# Mutations in a two-helix minibinder against a Komagataeibacter histidine kinase

The binder covers a long, mostly helical surface of a histidine kinase from Komagataeibacter. One end of this surface is rich in arginine, the middle offers a shallow stretch of glycine, serine and proline, and the other end mixes exposed leucines with charged side chains.

Target sequence: MLSDNVNATPLPHHNRMIFMTSPARDSADTTDDRLRRHIHDIRGHLSPAMLRADSLALSRDERTRQAARDILAALDAATGELSAMRQLLAARKS

Starting binder, 64 residues: MTVEEHLERAERRYDRFLRGARRVLAEASDRDEGTRRQLVRRIRRRYARQQRRNAEEYADVLAQ

Computed backbone of the complex, before any changes:
Amino acid sequence: MLSDNVNATPLPHHNRMIFMTSPARDSADTTDDRLRRHIHDIRGHLSPAMLRADSLALSRDERTRQAARDILAALDAATGELSAMRQLLAARKS
Amino acid sequence: MTVEEHLERAERRYDRFLRGARRVLAEASDRDEGTRRQLVRRIRRRYARQQRRNAEEYADVLAQ
Repeated sequence: MLSDNVNATPLPHHNRMIFMTSPARDSADTTDDRLRRHIHDIRGHLSPAMLRADSLALSRDERTRQAARDILAALDAATGELSAMRQLLAARKS
Repeated sequence: MTVEEHLERAERRYDRFLRGARRVLAEASDRDEGTRRQLVRRIRRRYARQQRRNAEEYADVLAQ
């Protein structure tokens, strides 16, 4: 029951949930799941920031609008990097 | 259900939520900034509730 990460908390390290057969520990698989959780959690932090910047991008003040657009561009780039990381993890699994 | 499958479903829920929330904010463009900030706060509270529900489901997946 690790229901962490509603707010910024990284996924804890200690989770090994397989007790079937051969290696009770498969570090690569466990590490990949932790990375998937980190990717998900970081994206979850970016979404509220994008919403706040969207609101600022509708400001009547041009300096505020430009800053909001810059922030949104950075958030979009970060989201793209997270998507690329997820695809690399998917390629490792296959 | 695997951890990967659960996280993919959660991501799709977040994508739909974010897209709809951004549309609602854009439709409020004629409102003053304070009104838009209140709307953002309501949207963020709903988002946090969804995150908690997803975290509970994740814990259930790990307990399998």

On the binder's first helix, E4, E11 and D15 form salt bridges with the basic end of the site, L7 and Y14 lie against target H40, and R22 pairs with target D54. On the second helix, Y47 covers the shallow middle and R36 rests on target L58.

All structures and outcomes here come from computational prediction of the complex, and none is measured experimentally. Each candidate is made from the reference, the best design so far, and compared with it. The starting binder is the first reference. Residues belong to the binder unless assigned to the target.

## Candidate 1: E11Q and A55L

The calculation disfavors E11Q with A55L. In the reference, E11 hydrogen-bonds to target H40 and forms salt bridges with target R43 and R86, while A55 on helix 2 has no steady contact. Glutamine keeps the length of glutamate but drops its charge, a plausible cost beside two arginines. The candidate is not placed confidently on the target, so its own contacts are unknown.

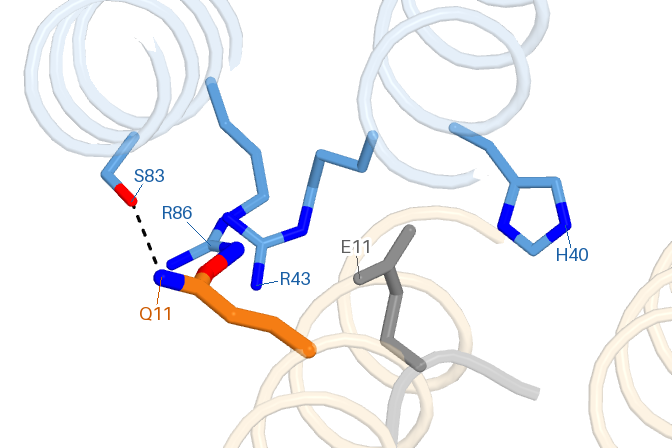
E11Q beside target H40, R43 and R86, with the old side chain in gray, the new one in orange and target residues in blue. Dashes in these pictures mark polar contacts in a single prediction; some don't hold up in repeat predictions, and the text doesn't count them.

## Candidate 2: E4D and R22L

E4D combined with R22L is strongly disfavored. Near opposite ends of helix 1, E4 pairs with target K93 and R22 with target D54. Aspartate shortens the reach of the first and leucine removes the charge of the second. Both bridges may suffer, although no reliable pose is available to show it.

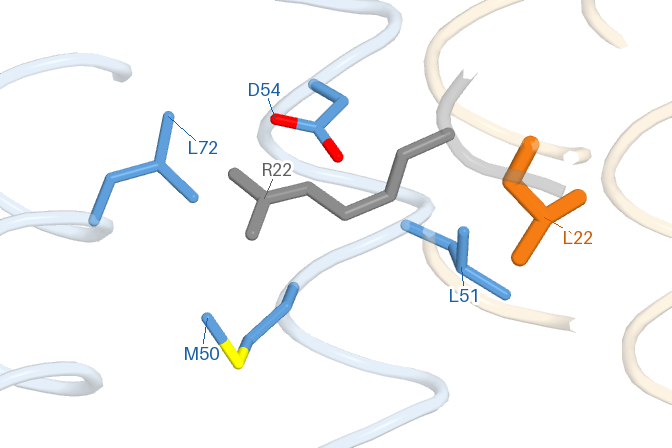
R22L laid onto the reference pose, near target M50, L51, D54 and L72.

## Candidate 3: R37Y and R44M

Together, the helix 2 mutations R37Y and R44M are strongly disfavored. Binder R37 only grazes target S55, and R44 sits near the like charge of target R52. Removing that repulsion might be expected to help, yet the predicted complex becomes uncertain. The known contacts do not explain this result.

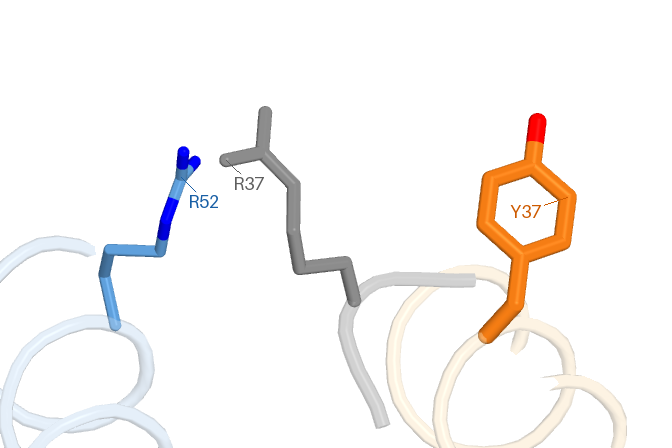
R37Y superimposed on the reference pose, with target R52.

## Candidate 4: R36L and A48I

The calculation strongly disfavors R36L with A48I. Binder R36 lies against target L58, whereas A48, further along helix 2, makes no consistent contact. The long arginine chain may reach the target where leucine cannot, or the branched isoleucine may disturb the helix. Without a dependable pose, neither explanation can be checked.

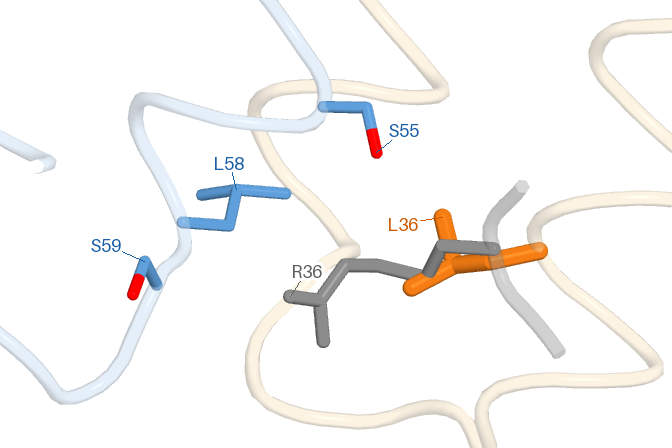
R36L laid onto the reference pose, beside target S55, L58 and S59.

## Candidate 5: R22V and A59V

A candidate carrying R22V and A59V is also strongly disfavored, and its position on the target is unresolved. Valine cannot reproduce the salt bridge from R22 to target D54, and A59 has no steady contact to lose. The missing charge is a likely contributor, as is the poor helix-forming tendency of valine.

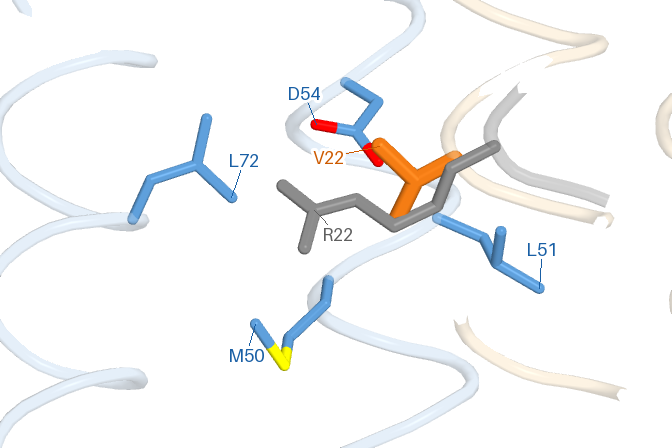
R22V overlaid on the reference pose, with target M50, L51, D54 and L72.

## Candidate 6: E11M and L62V

E11M with L62V is disfavored by the calculation, which finds no convincing arrangement for the complex. Methionine is long and flexible but offers no charge to target R43 and R86. Since L62 makes no stable contact, the result again suggests that position 11 benefits from an acid.

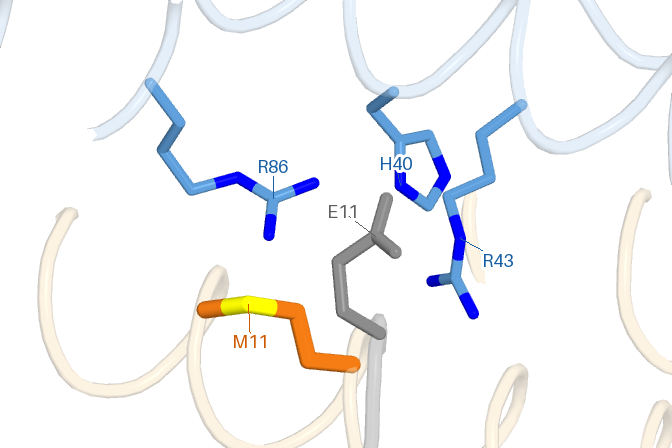
E11M laid onto the reference pose, among target H40, R43 and R86.

## Candidate 7: E11D and R44E

The calculation favors E11D with R44E. Although one methylene shorter than glutamate, D11 keeps the hydrogen bond to target H40 and the salt bridges to target R43 and R86. On helix 2, E44 turns the like-charge encounter with target R52 into a salt bridge. Elsewhere, E4 gains packing against target K93.

The charge reversal is an appealing explanation, but aspartate may also help by holding the same partners with a less flexible side chain. This candidate does not separate the two effects. Both mutations are carried forward in the new reference.

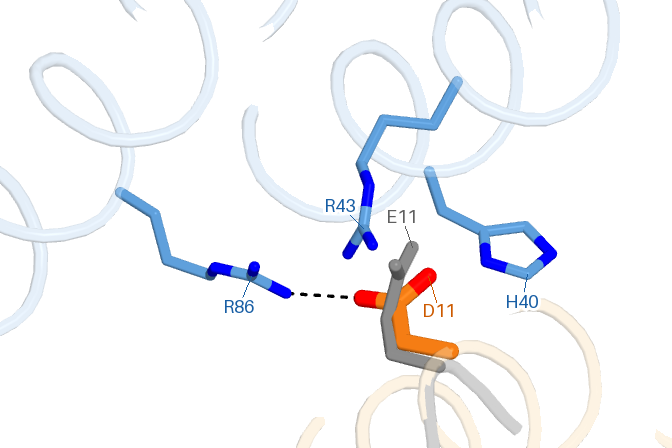
E11D with target H40, R43 and R86.

## Candidate 8: D11L and E44R

Against the new reference, D11L with E44R is disfavored. The binder is modelled in a different pose, where L11 leaves the basic cluster for target L35, H38, I39, I42 and M85. R44 lies against target D70 and I71 and forms a salt bridge with the aspartate. Losing both acids probably undermines the original placement, and the new contacts appear not to compensate.

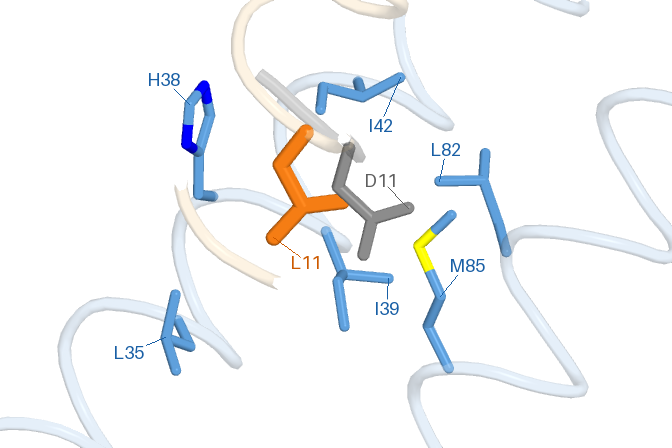
D11L with the old binder laid onto the new pose, near target L35, H38, I39, I42 and M85.

## Candidate 9: D11Y and Q51N

Pairing D11Y with Q51N is strongly disfavored and yields no trustworthy pose. Tyrosine puts a large neutral ring where a compact acid engages target H40, R43 and R86. Q51 on helix 2 only brushes target G44, which makes position 11 the likelier source of the loss.

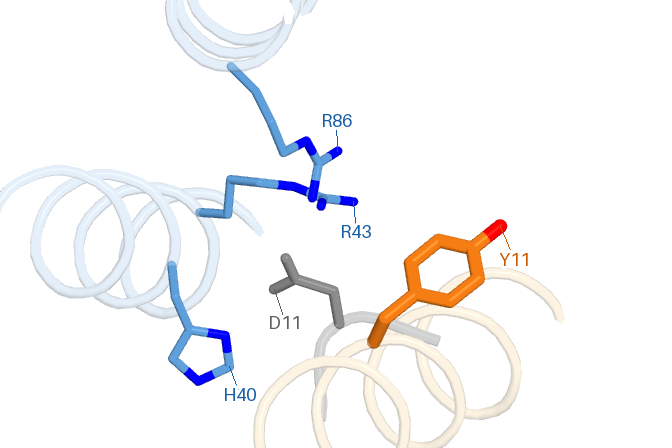
D11Y superimposed on the reference pose, beside target H40, R43 and R86.

## Candidate 10: E44Q and Y58I

The calculation is essentially indifferent to E44Q with Y58I, and neither mutation is retained. Q44 gives up the salt bridge and only skims target P48 and R52. Late in helix 2, I58 rests on target R37 as the tyrosine does, while E4 on helix 1 loses its packing against target K93.

Unless isoleucine offsets a loss, the bridge at position 44 seems dispensable. The gain in candidate 7 may therefore owe more to the removal of arginine, or to D11.

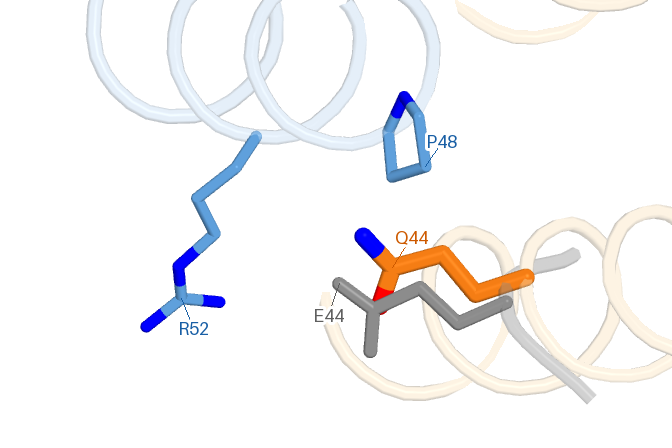
E44Q next to target P48 and R52.

## Candidate 11: E4A and R22K

E4A together with R22K is strongly disfavored, leaving the binder without a well-defined placement. In this reference, E4 forms salt bridges with target R36 and K93, neither of which alanine can make. Lysine preserves the charge facing target D54 but lacks the reach and the flat guanidinium group of arginine. Either mutation could account for the decline.

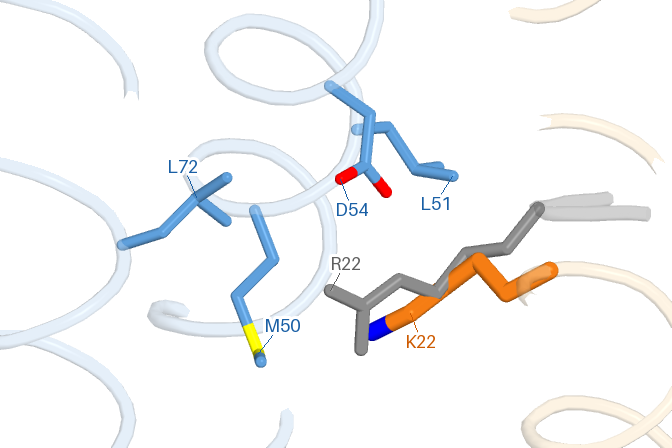
R22K laid onto the reference pose, near target M50, L51, D54 and L72.

## Candidate 12: D15T and L25N

The helix 1 mutations D15T and L25N are disfavored as a pair. D15 supplies another salt bridge to target R43, and L25 lightly touches target L51, D54 and L58. The new contacts are uncertain, but losing an acid beside arginine and placing a polar amide beside leucines are both plausible costs.

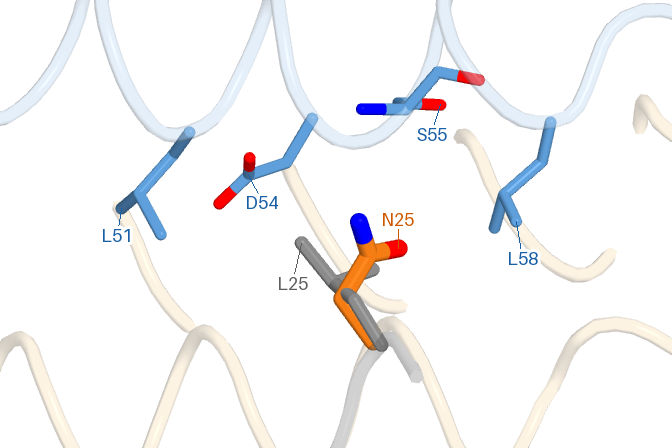
L25N with target L51, D54, S55 and L58.

## Candidate 13: E4I and D11L

The calculation strongly disfavors E4I with D11L and does not settle on a pose. Between them, the original acids pair with target R36, K93, R43 and R86. Hydrocarbon side chains at both positions would leave much of this basic patch without a countercharge.

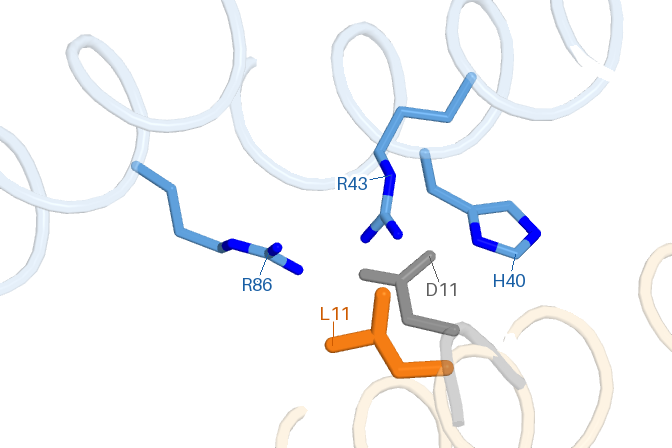
D11L overlaid on the reference pose, with target H40, R43 and R86.

## Candidate 14: L7I and Y58K

L7I with Y58K is strongly disfavored, and the resulting geometry is unreliable. In the reference, L7 fits against target R36, R37 and H40, and Y58 also leans on target R37. Isoleucine branches closer to the backbone than leucine and may fit less well at position 7. Lysine at 58 would bring a positive charge toward an arginine, a problem that the neutral isoleucine of candidate 10 avoids.

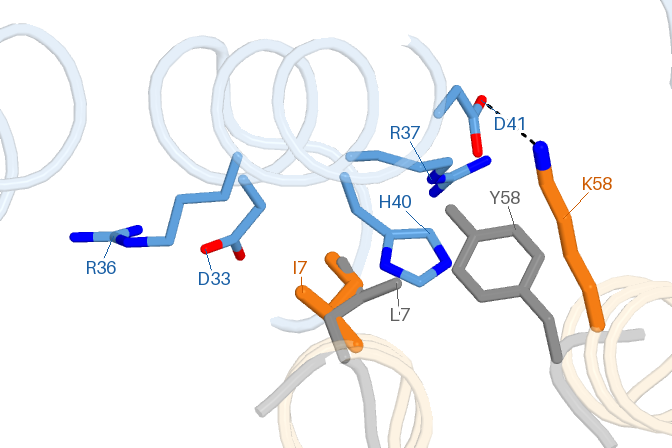
L7I and Y58K near target D33, R36, R37, H40 and D41.

## Candidate 15: R22Y and Y47I

Introducing R22Y and Y47I is strongly disfavored by the calculation. Y47 covers target G44, S47 and P48 and hydrogen-bonds to the glycine backbone. Isoleucine offers neither a flat face nor a hydroxyl, and tyrosine at 22 cannot form a salt bridge with target D54. Both losses are inferred from the reference, since the candidate cannot be positioned with confidence.

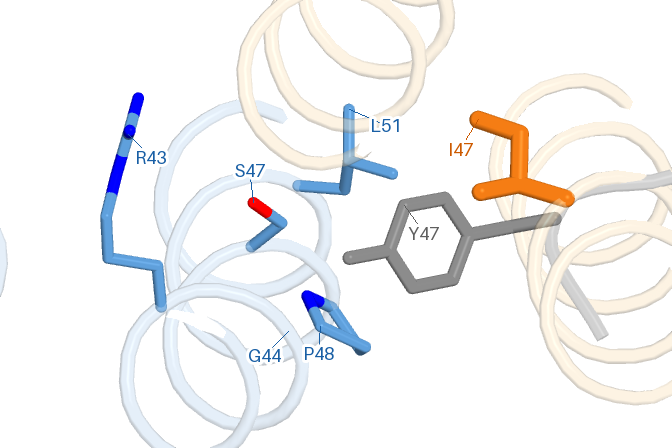
Y47I laid onto the reference pose, beside target R43, G44, S47, P48 and L51.

## Candidate 16: L18F and A21L

The calculation strongly disfavors L18F with A21L. L18 contacts target S47 and L51, and A21, one helical turn away, just reaches the same leucine. Enlarging both side chains may crowd this part of the interface, although no clear pose emerges to confirm a clash.

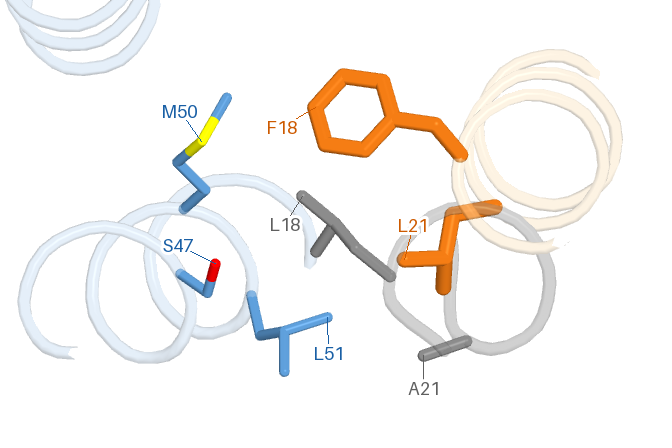
L18F and A21L superimposed on the reference pose, with target S47, M50 and L51.

## Candidate 17: E4I and Y47F

E4I plus Y47F is strongly disfavored, and the binding mode is left in doubt. Isoleucine cannot pair with target R36 or K93. Phenylalanine keeps the ring but lacks the hydroxyl that bonds to the backbone of target G44. Because E4I also appears in candidate 13, this result does not establish a need for that hydroxyl.

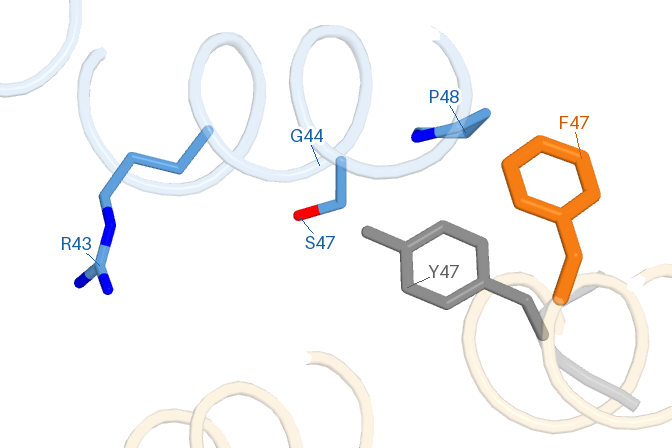
Y47F laid onto the reference pose, near target R43, G44, S47 and P48.

## Candidate 18: L18N and Y47W

L18N with Y47W is strongly favored by the calculation. N18 trades packing against target S47 and L51 for a hydrogen bond to the serine. W47 still covers target G44, S47 and P48, without the tyrosine's backbone hydrogen bond. On helix 1, D11 gains a backbone hydrogen bond with target R43, and Y14 now hydrogen-bonds to target H40 and lies against target R43.

Glycine leaves the target's helix exposed, and a broad indole ring may cover that surface better, while the small asparagine may let helix 1 settle closer. Neither mutation is tested alone, so they share the credit. Both enter the new reference.

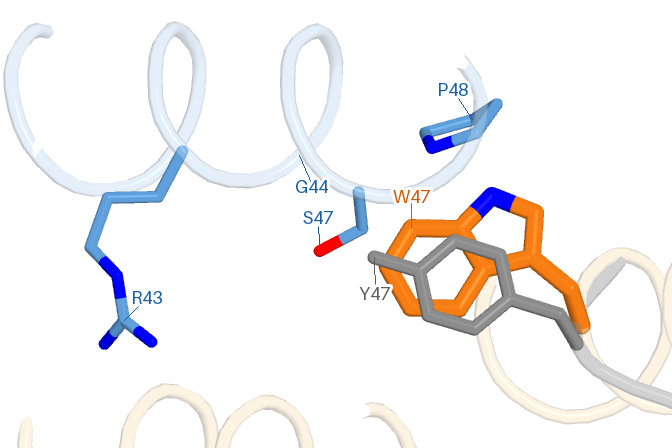
Y47W with target R43, G44, S47 and P48.

## Candidate 19: D11E and E44L

The calculation strongly disfavors D11E with E44L. E11 keeps the hydrogen bond to target H40 and the bridges to target R43 and R86, but loses the backbone hydrogen bond with target R43. L44 exchanges a salt bridge for packing against target P48, L51 and R52, and nearby V40 loses its contact with target R52.

Since candidate 10 tolerates glutamine at 44, the lost bridge alone is an unlikely explanation. The longer acid at 11, the nonpolar leucine at 44, or both may disturb the fit.

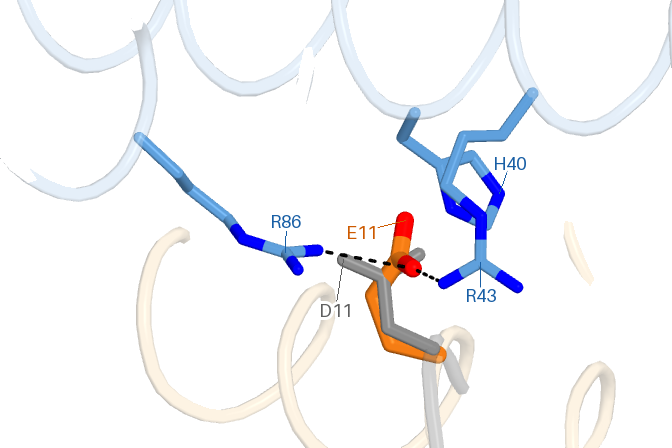
D11E beside target H40, R43 and R86.

## The design with E11D, L18N, R44E and Y47W

Candidate 18 is the best design overall. It is strongly favored over the starting binder, and its interface is predicted with confidence.

Final sequence: MTVEEHLERADRRYDRFNRGARRVLAEASDRDEGTRRQLVRRIERRWARQQRRNAEEYADVLAQ

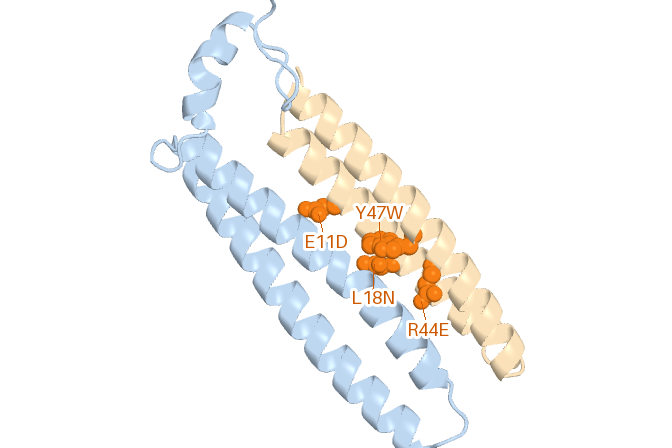
The whole final complex, with the target in pale blue, the binder in pale orange and the side chains that differ from the start as orange spheres.

## What the predictions favor against this target

Every candidate changes two positions, so preferences at single sites are inferences. Opposite the target's basic end, the predictions favor a row of acids: E4 for target R36 and K93, a short D11 for target H40, R43 and R86, and D15 for target R43. L7 and Y14 supply packing around target H40.

In the middle, they favor a broad aromatic W47 over target G44, S47 and P48, together with a small polar N18 beside the serine. At the far end they favor R22 opposite target D54, while L25, S29, R36, V40 and I43 cover the patch around target L51 and L58. Position 44, facing target R52, does best with glutamate or glutamine, and position 58 appears to accept tyrosine or isoleucine.

The predictions argue against removing the helix 1 acids, replacing R22 even with lysine, adding bulk at 18 and 21 together, and placing positive charge at 44 or 58. Above all, they give no support to trading this interface's charged contacts for hydrophobic side chains.